Client: How can a minibinder grip a site that is mostly hydrocarbon but edged with charges? My target is a LysR family transcriptional regulator from Actinomycetes.

Target sequence: MPHSEPDASTAPLDISLLRTFLAVHRAGSFTAAARLLGLSQPTVTTQMRSLEEQLGRELFERQPRGVVPTSVADELAAEVAAPLDALAAVADRRGAGADQPPDRSE

Starting binder: MSEIVDEFFSVLSELLRKRGSEEELRRAIKKLKEKAAEMGLSEEAELAERIVRRLFNFVRRNA

Consultant: It has to cover leucines and valines in the target's helices while accommodating nearby glutamates and arginines, here mainly using its own first and third helices. All structures and effects on binding are predicted, not measured. Substitutions always refer to the binder, and each variant is compared with the baseline, the best design so far.

Client: What does p.Phe9Tyr + p.Leu47Tyr + p.Arg54Trp do?

Consultant: It is expected to reduce affinity. Tyr9, in the first helix, loses target Asp14, while Tyr47, in the third, keeps leucine's partners. Trp54 adds packing but gives up arginine's hydrogen bond to the target's Glu79 backbone. That may be the cost, though the effects are inseparable.

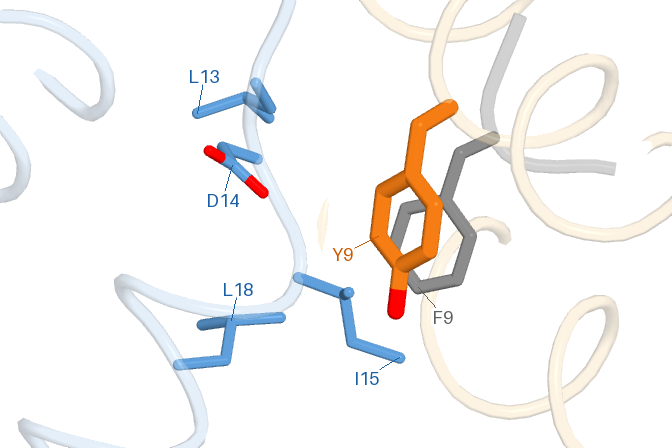
The close-up shows p.Phe9Tyr with target Leu13, Asp14, Ile15 and Leu18 (old side chain gray, new orange, target blue). The close-ups each come from a single predicted structure, whose polar contacts are dashed; the text follows the consensus of the predictions, so the two can differ.

Client: And p.Met1Pro + p.Ser13Thr + p.Leu47Ile?

Consultant: Predicted affinity hardly moves. Pro1 loses methionine's contact with target Ala91, but the other changes are conservative: Thr13 retains the hydrogen bond to the target's Leu13 backbone, and Ile47 still covers target Pro83, Ala86 and Leu87.

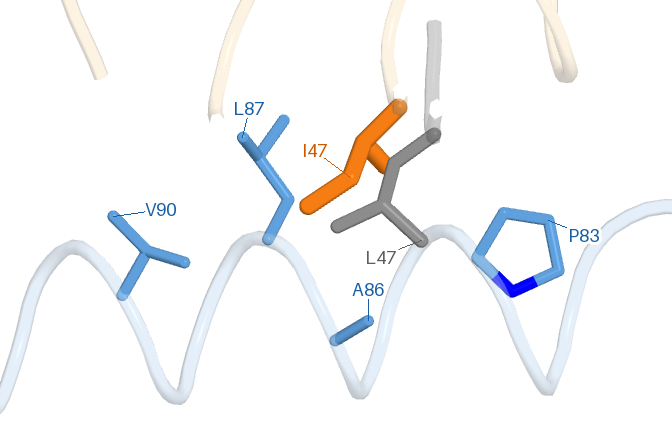
Here p.Leu47Ile appears with target Pro83, Ala86, Leu87 and Val90.

Client: What about p.Leu55Val?

Consultant: This is computed to be favorable and becomes the baseline. The third-helix leucine rested on target Leu18; valine only grazes that residue and its nonpolar neighbors. Binder Arg61 gains a salt bridge to target Glu79, but the preceding variant did too, so the contacts don't readily explain the gain.

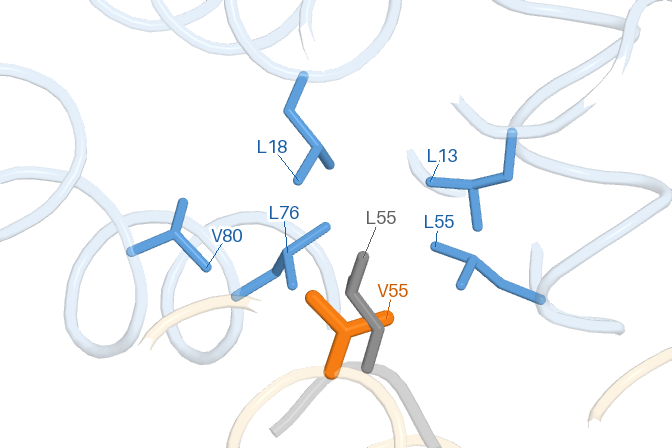
Target Leu13, Leu18, Leu55, Leu76 and Val80 accompany p.Leu55Val.

Client: How does p.Leu47Ile fare alone?

Consultant: It is computed to be neutral. Isoleucine adds target Pro83 to leucine's contacts with Ala86 and Leu87, and this nonpolar patch seems to accept either isomer.

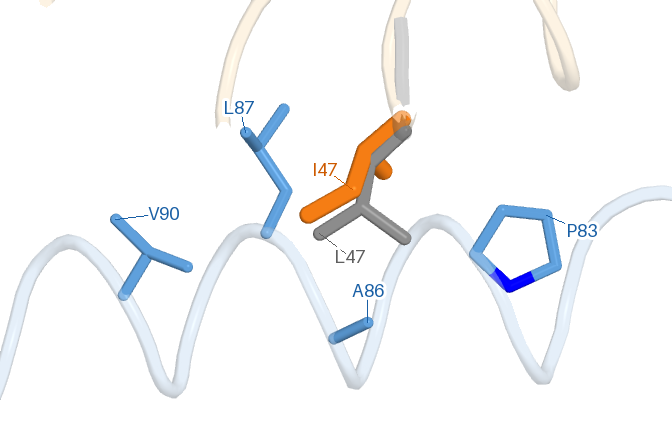
The view shows p.Leu47Ile with target Pro83, Ala86, Leu87 and Val90.

Client: And p.Met1Ala + p.Ser10Tyr + p.Glu43Gln?

Consultant: Little change in affinity is expected. Position 1 stays unengaged, and Tyr10 newly reaches target Pro12. Uncharged Gln43 keeps target Val90 but loses the salt bridge to Arg93, which is either dispensable or compensated for.

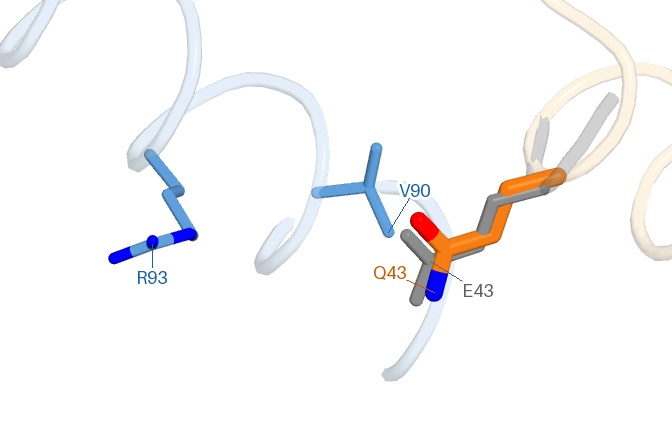
Target Val90 and Arg93 are drawn with p.Glu43Gln.

Client: What happens with p.Leu16Tyr + p.Arg50Glu + p.Phe58Tyr?

Consultant: The set is expected to reduce affinity sharply. Tyr16 packs more extensively than leucine, and Glu50 still meets target Pro83, but Tyr58 loses target Leu76 and binder Arg61 loses its salt bridge. A hydroxyl on a nonpolar patch, or a new negative charge on the helix facing target Glu79, could be responsible.

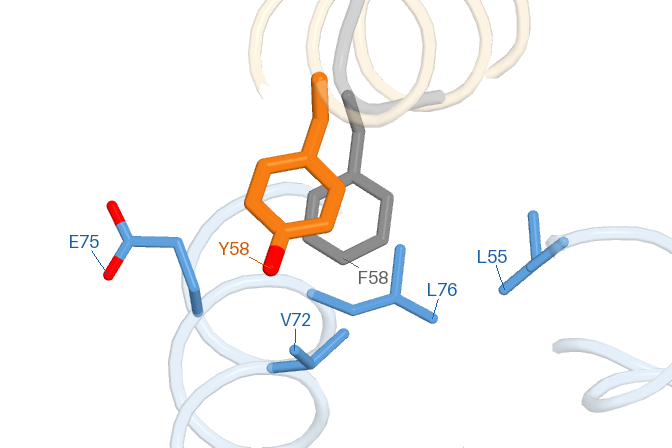
Here p.Phe58Tyr appears with target Leu55, Val72, Glu75 and Leu76.

Client: And p.Phe9Trp + p.Val59Phe + p.Arg61Pro?

Consultant: Together they are computed to be strongly unfavorable. Trp9 keeps phenylalanine's partners, and Phe59 reaches beyond target Leu55 to Arg57, Val72 and Leu76. Pro61 forfeits the salt bridge to target Glu79 and, lacking an amide hydrogen, may disturb the helix end. No single cause is isolated.

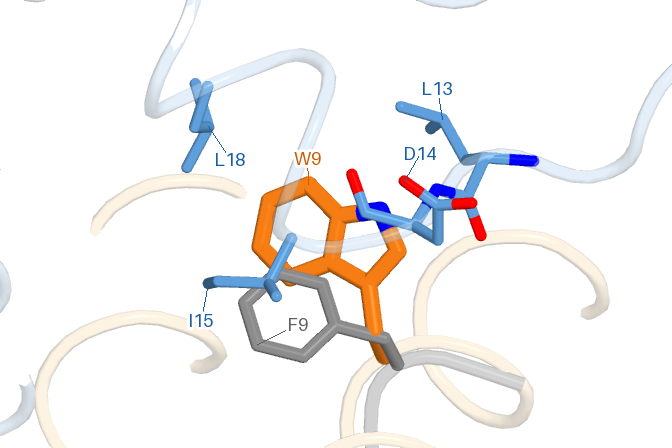
Target Leu13, Asp14, Ile15 and Leu18 accompany p.Phe9Trp.

Client: What about p.Ser10Val?

Consultant: Predicted affinity stays level. Neither side chain makes lasting contact with the target, so the extra hydrocarbon presumably has nothing to cover.

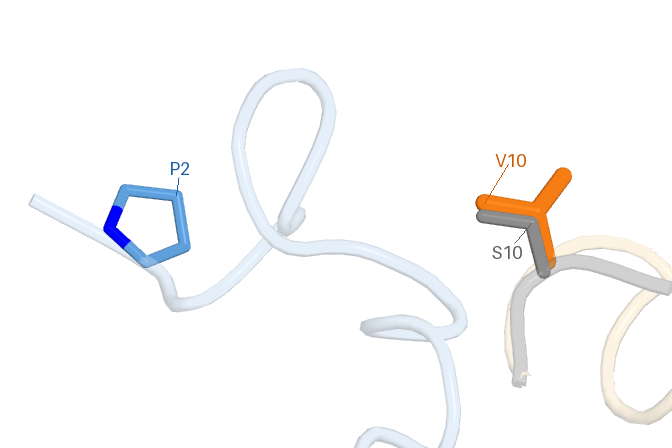
The view shows p.Ser10Val with target Pro2.

Client: And p.Phe9Met + p.Ser13Thr + p.Leu47Ile?

Consultant: No appreciable effect is computed. Flexible Met9 keeps target Leu13, Asp14 and Ile15 while releasing Leu18. Thr13 preserves its hydrogen bond but loses packing, and Ile47 adds target Pro83. An aromatic ring seems optional at position 9.

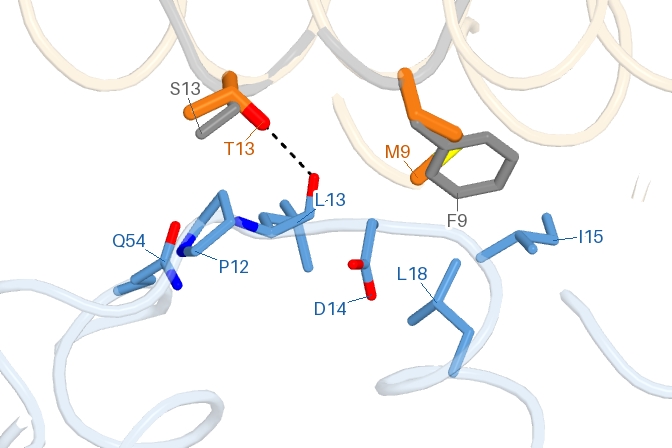
Both p.Phe9Met and p.Ser13Thr appear with target Pro12, Leu13, Asp14, Ile15, Leu18 and Gln54.

Client: What does p.Val55Phe do?

Consultant: Affinity is expected to stay about the same, so valine remains. The ring turns glancing contacts into packing against target Leu13, Leu18, Leu51, Leu55 and Leu76. Filling this leucine cluster apparently brings no net benefit.

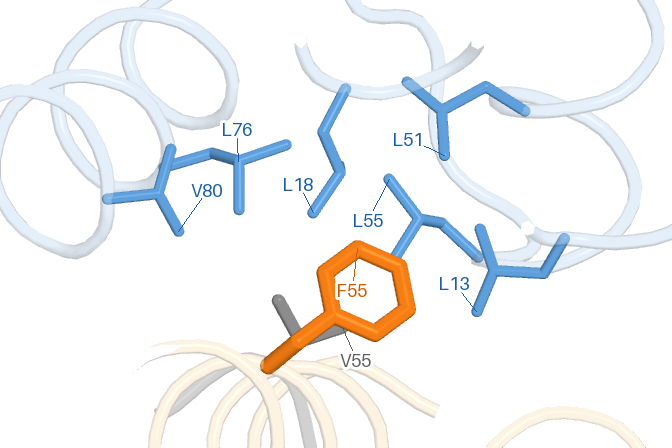
Target Leu13, Leu18, Leu51, Leu55, Leu76 and Val80 are drawn with p.Val55Phe.

Client: And p.Gly40Asn + p.Val55Ala + p.Val59Lys?

Consultant: That combination is computed to be unfavorable. Asn40, in a loop, loses glycine's backbone hydrogen bond to target Arg94. Ala55 withdraws from most of the leucine cluster, and Lys59 brings a charge near target Leu55, where valine offered only hydrocarbon. Any of these could contribute.

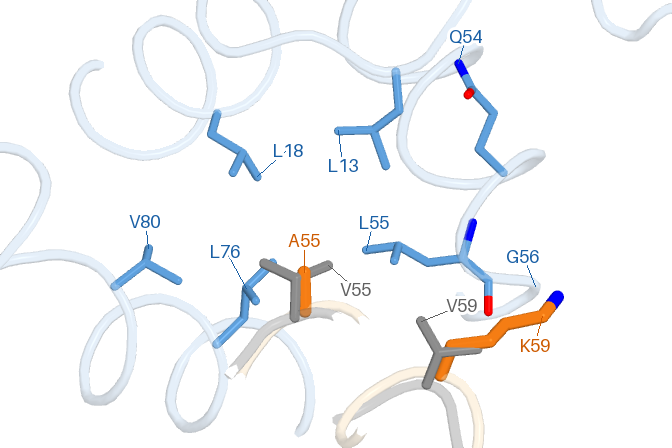
Both p.Val59Lys and p.Val55Ala appear with target Leu13, Leu18, Gln54, Leu55, Leu76 and Val80.

Client: What about p.Val59Phe alone?

Consultant: It is expected to enhance affinity and joins the baseline. Valine met only target Leu55; the ring also covers Leu13 and Gln54, and binder Phe58 gains target Leu55. Burying more nonpolar surface is a plausible reason. The earlier loss with Phe59 therefore probably involved the accompanying substitutions.

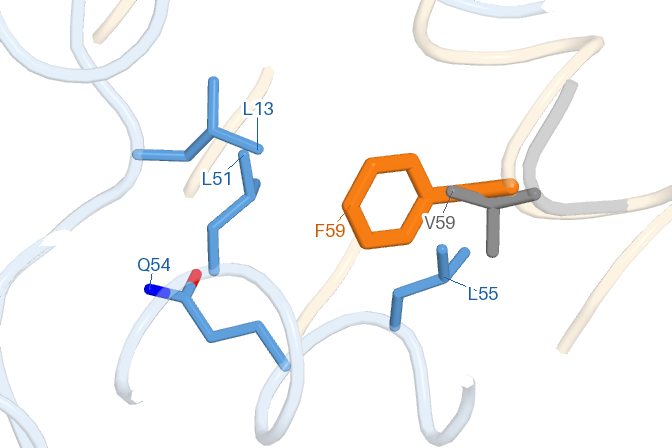
The view shows p.Val59Phe with target Leu13, Leu51, Gln54 and Leu55.

Client: And p.Met1Pro + p.Phe9Met + p.Leu47Ile?

Consultant: The trio is computed to be favorable, and all are carried forward. Position 1 moves from target Ala91 to Ile15, Met9 releases target Leu18, and Ile47 adds target Pro83. Binder Asn62 also gains target Val72 and a hydrogen bond to Glu75. Each substitution appeared earlier in neutral variants, so the gain may depend on their combination or on Phe59.

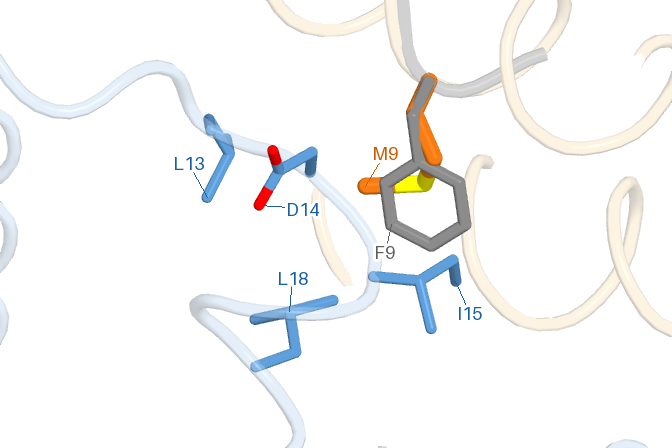
Here p.Phe9Met appears with target Leu13, Asp14, Ile15 and Leu18.

Client: How does p.Glu43Asp fare?

Consultant: It leaves predicted affinity essentially unchanged. The shorter acid loses target Val90 and the salt bridge to Arg93. As with glutamine, that pairing looks expendable, perhaps because water competes for it.

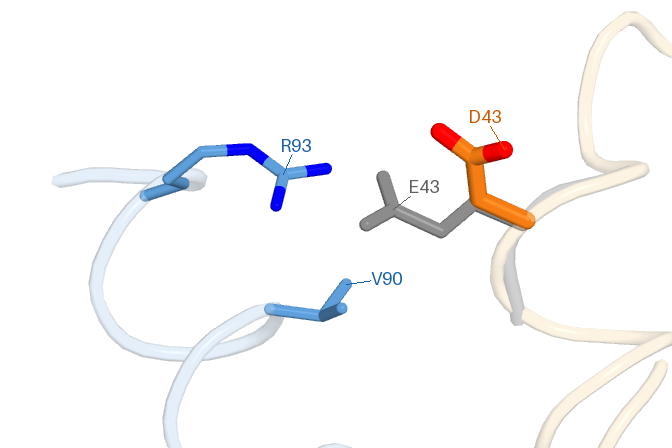
Target Val90 and Arg93 accompany p.Glu43Asp.

Client: And p.Glu44Asn?

Consultant: The computed effect is negligible. Glutamate lay against target Val90 and paired with Arg94, whereas asparagine just brushes them. This salt bridge also seems to contribute little.

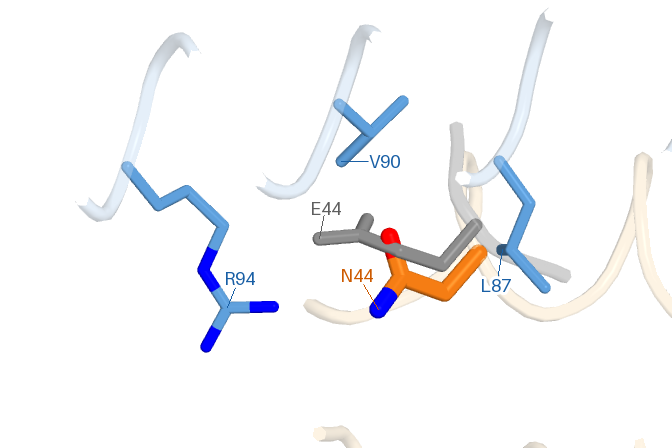
Target Leu87, Val90 and Arg94 are drawn with p.Glu44Asn.

Client: What about p.Phe58Arg?

Consultant: Expect it to reduce affinity. Arginine forms salt bridges with target Glu75 and Glu79, but binder Arg61 loses those same partners, and the ring's packing on target Leu55, Val72 and Leu76 disappears. It seems to sacrifice nonpolar burial for charge pairing the binder already had.

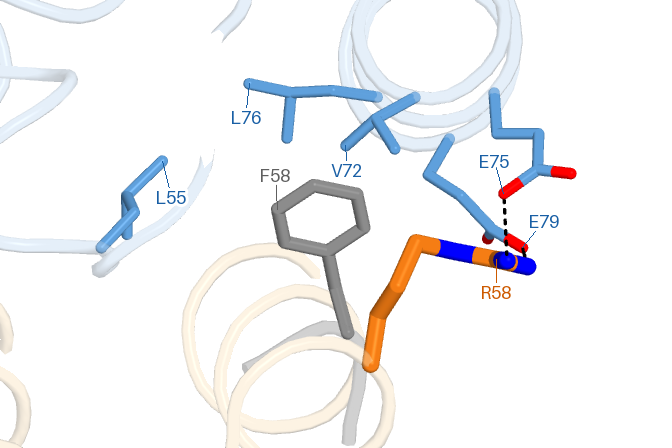
The view shows p.Phe58Arg with target Leu55, Val72, Glu75, Leu76 and Glu79.

Client: And p.Leu16Met + p.Leu41Phe + p.Ile51Trp?

Consultant: A large loss of affinity is predicted. Met16 remains marginal, Phe41 leans more firmly on target Arg94, and Trp51 extends from target Pro83 and Leu84 to Leu18 and Val80. Yet binder Val5, Arg61 and Asn62 all lose contacts, suggesting that the added bulk shifts the helices, although no substitution can be singled out.

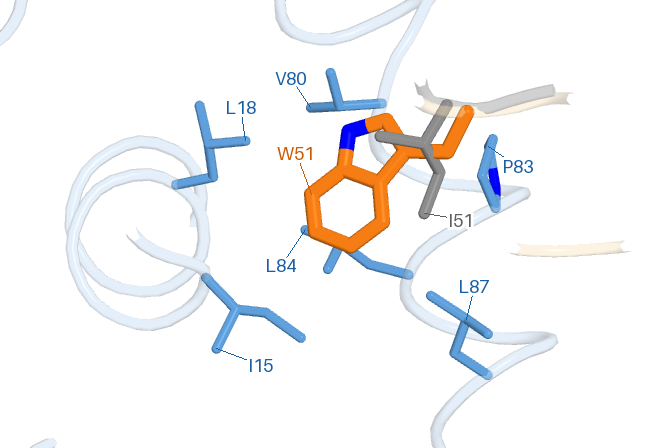
Here p.Ile51Trp appears with target Ile15, Leu18, Val80, Pro83, Leu84 and Leu87.

Client: Which design is best overall?

Consultant: The one carrying p.Met1Pro + p.Phe9Met + p.Leu47Ile + p.Leu55Val + p.Val59Phe. It is expected to bind far better than the start, and its interface is predicted with confidence.

Final binder: PSEIVDEFMSVLSELLRKRGSEEELRRAIKKLKEKAAEMGLSEEAEIAERIVRRVFNFFRRNA

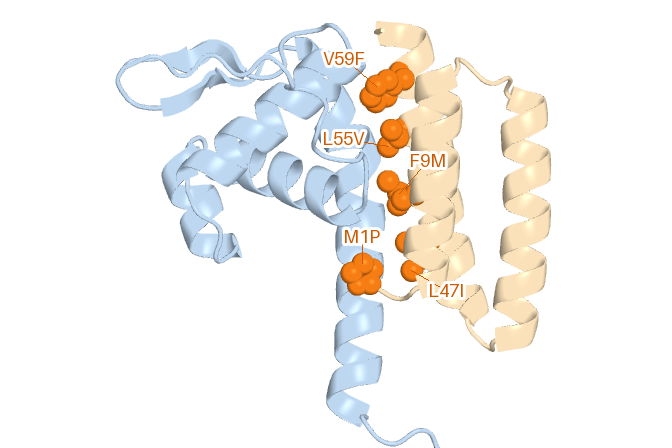
The final complex shows the target in pale blue, the binder in pale orange and substituted side chains as orange spheres.

Client: So what does this target want from a binder?

Consultant: The predictions favor nonpolar coverage, most clearly from binder Phe58 and Phe59 over the surface around target Leu55. Binder Val5 and Met9 cover the region around target Ile15, and Ile47 and Ile51 the stretch from target Pro83 to Leu87. At position 55, valine or phenylalanine is preferred to leucine. Binder Arg54 and Arg61 supply polar partners for the acidic edge around target Glu79, while the acids at binder positions 43 and 44 appear individually replaceable.

The predictions argue against arginine at binder position 58 and, less certainly because other substitutions came along, against tyrosine at 58, lysine at 59, proline at 61 and tryptophan at 9, 51 or 54. Extra contacts alone are no guarantee of higher predicted affinity.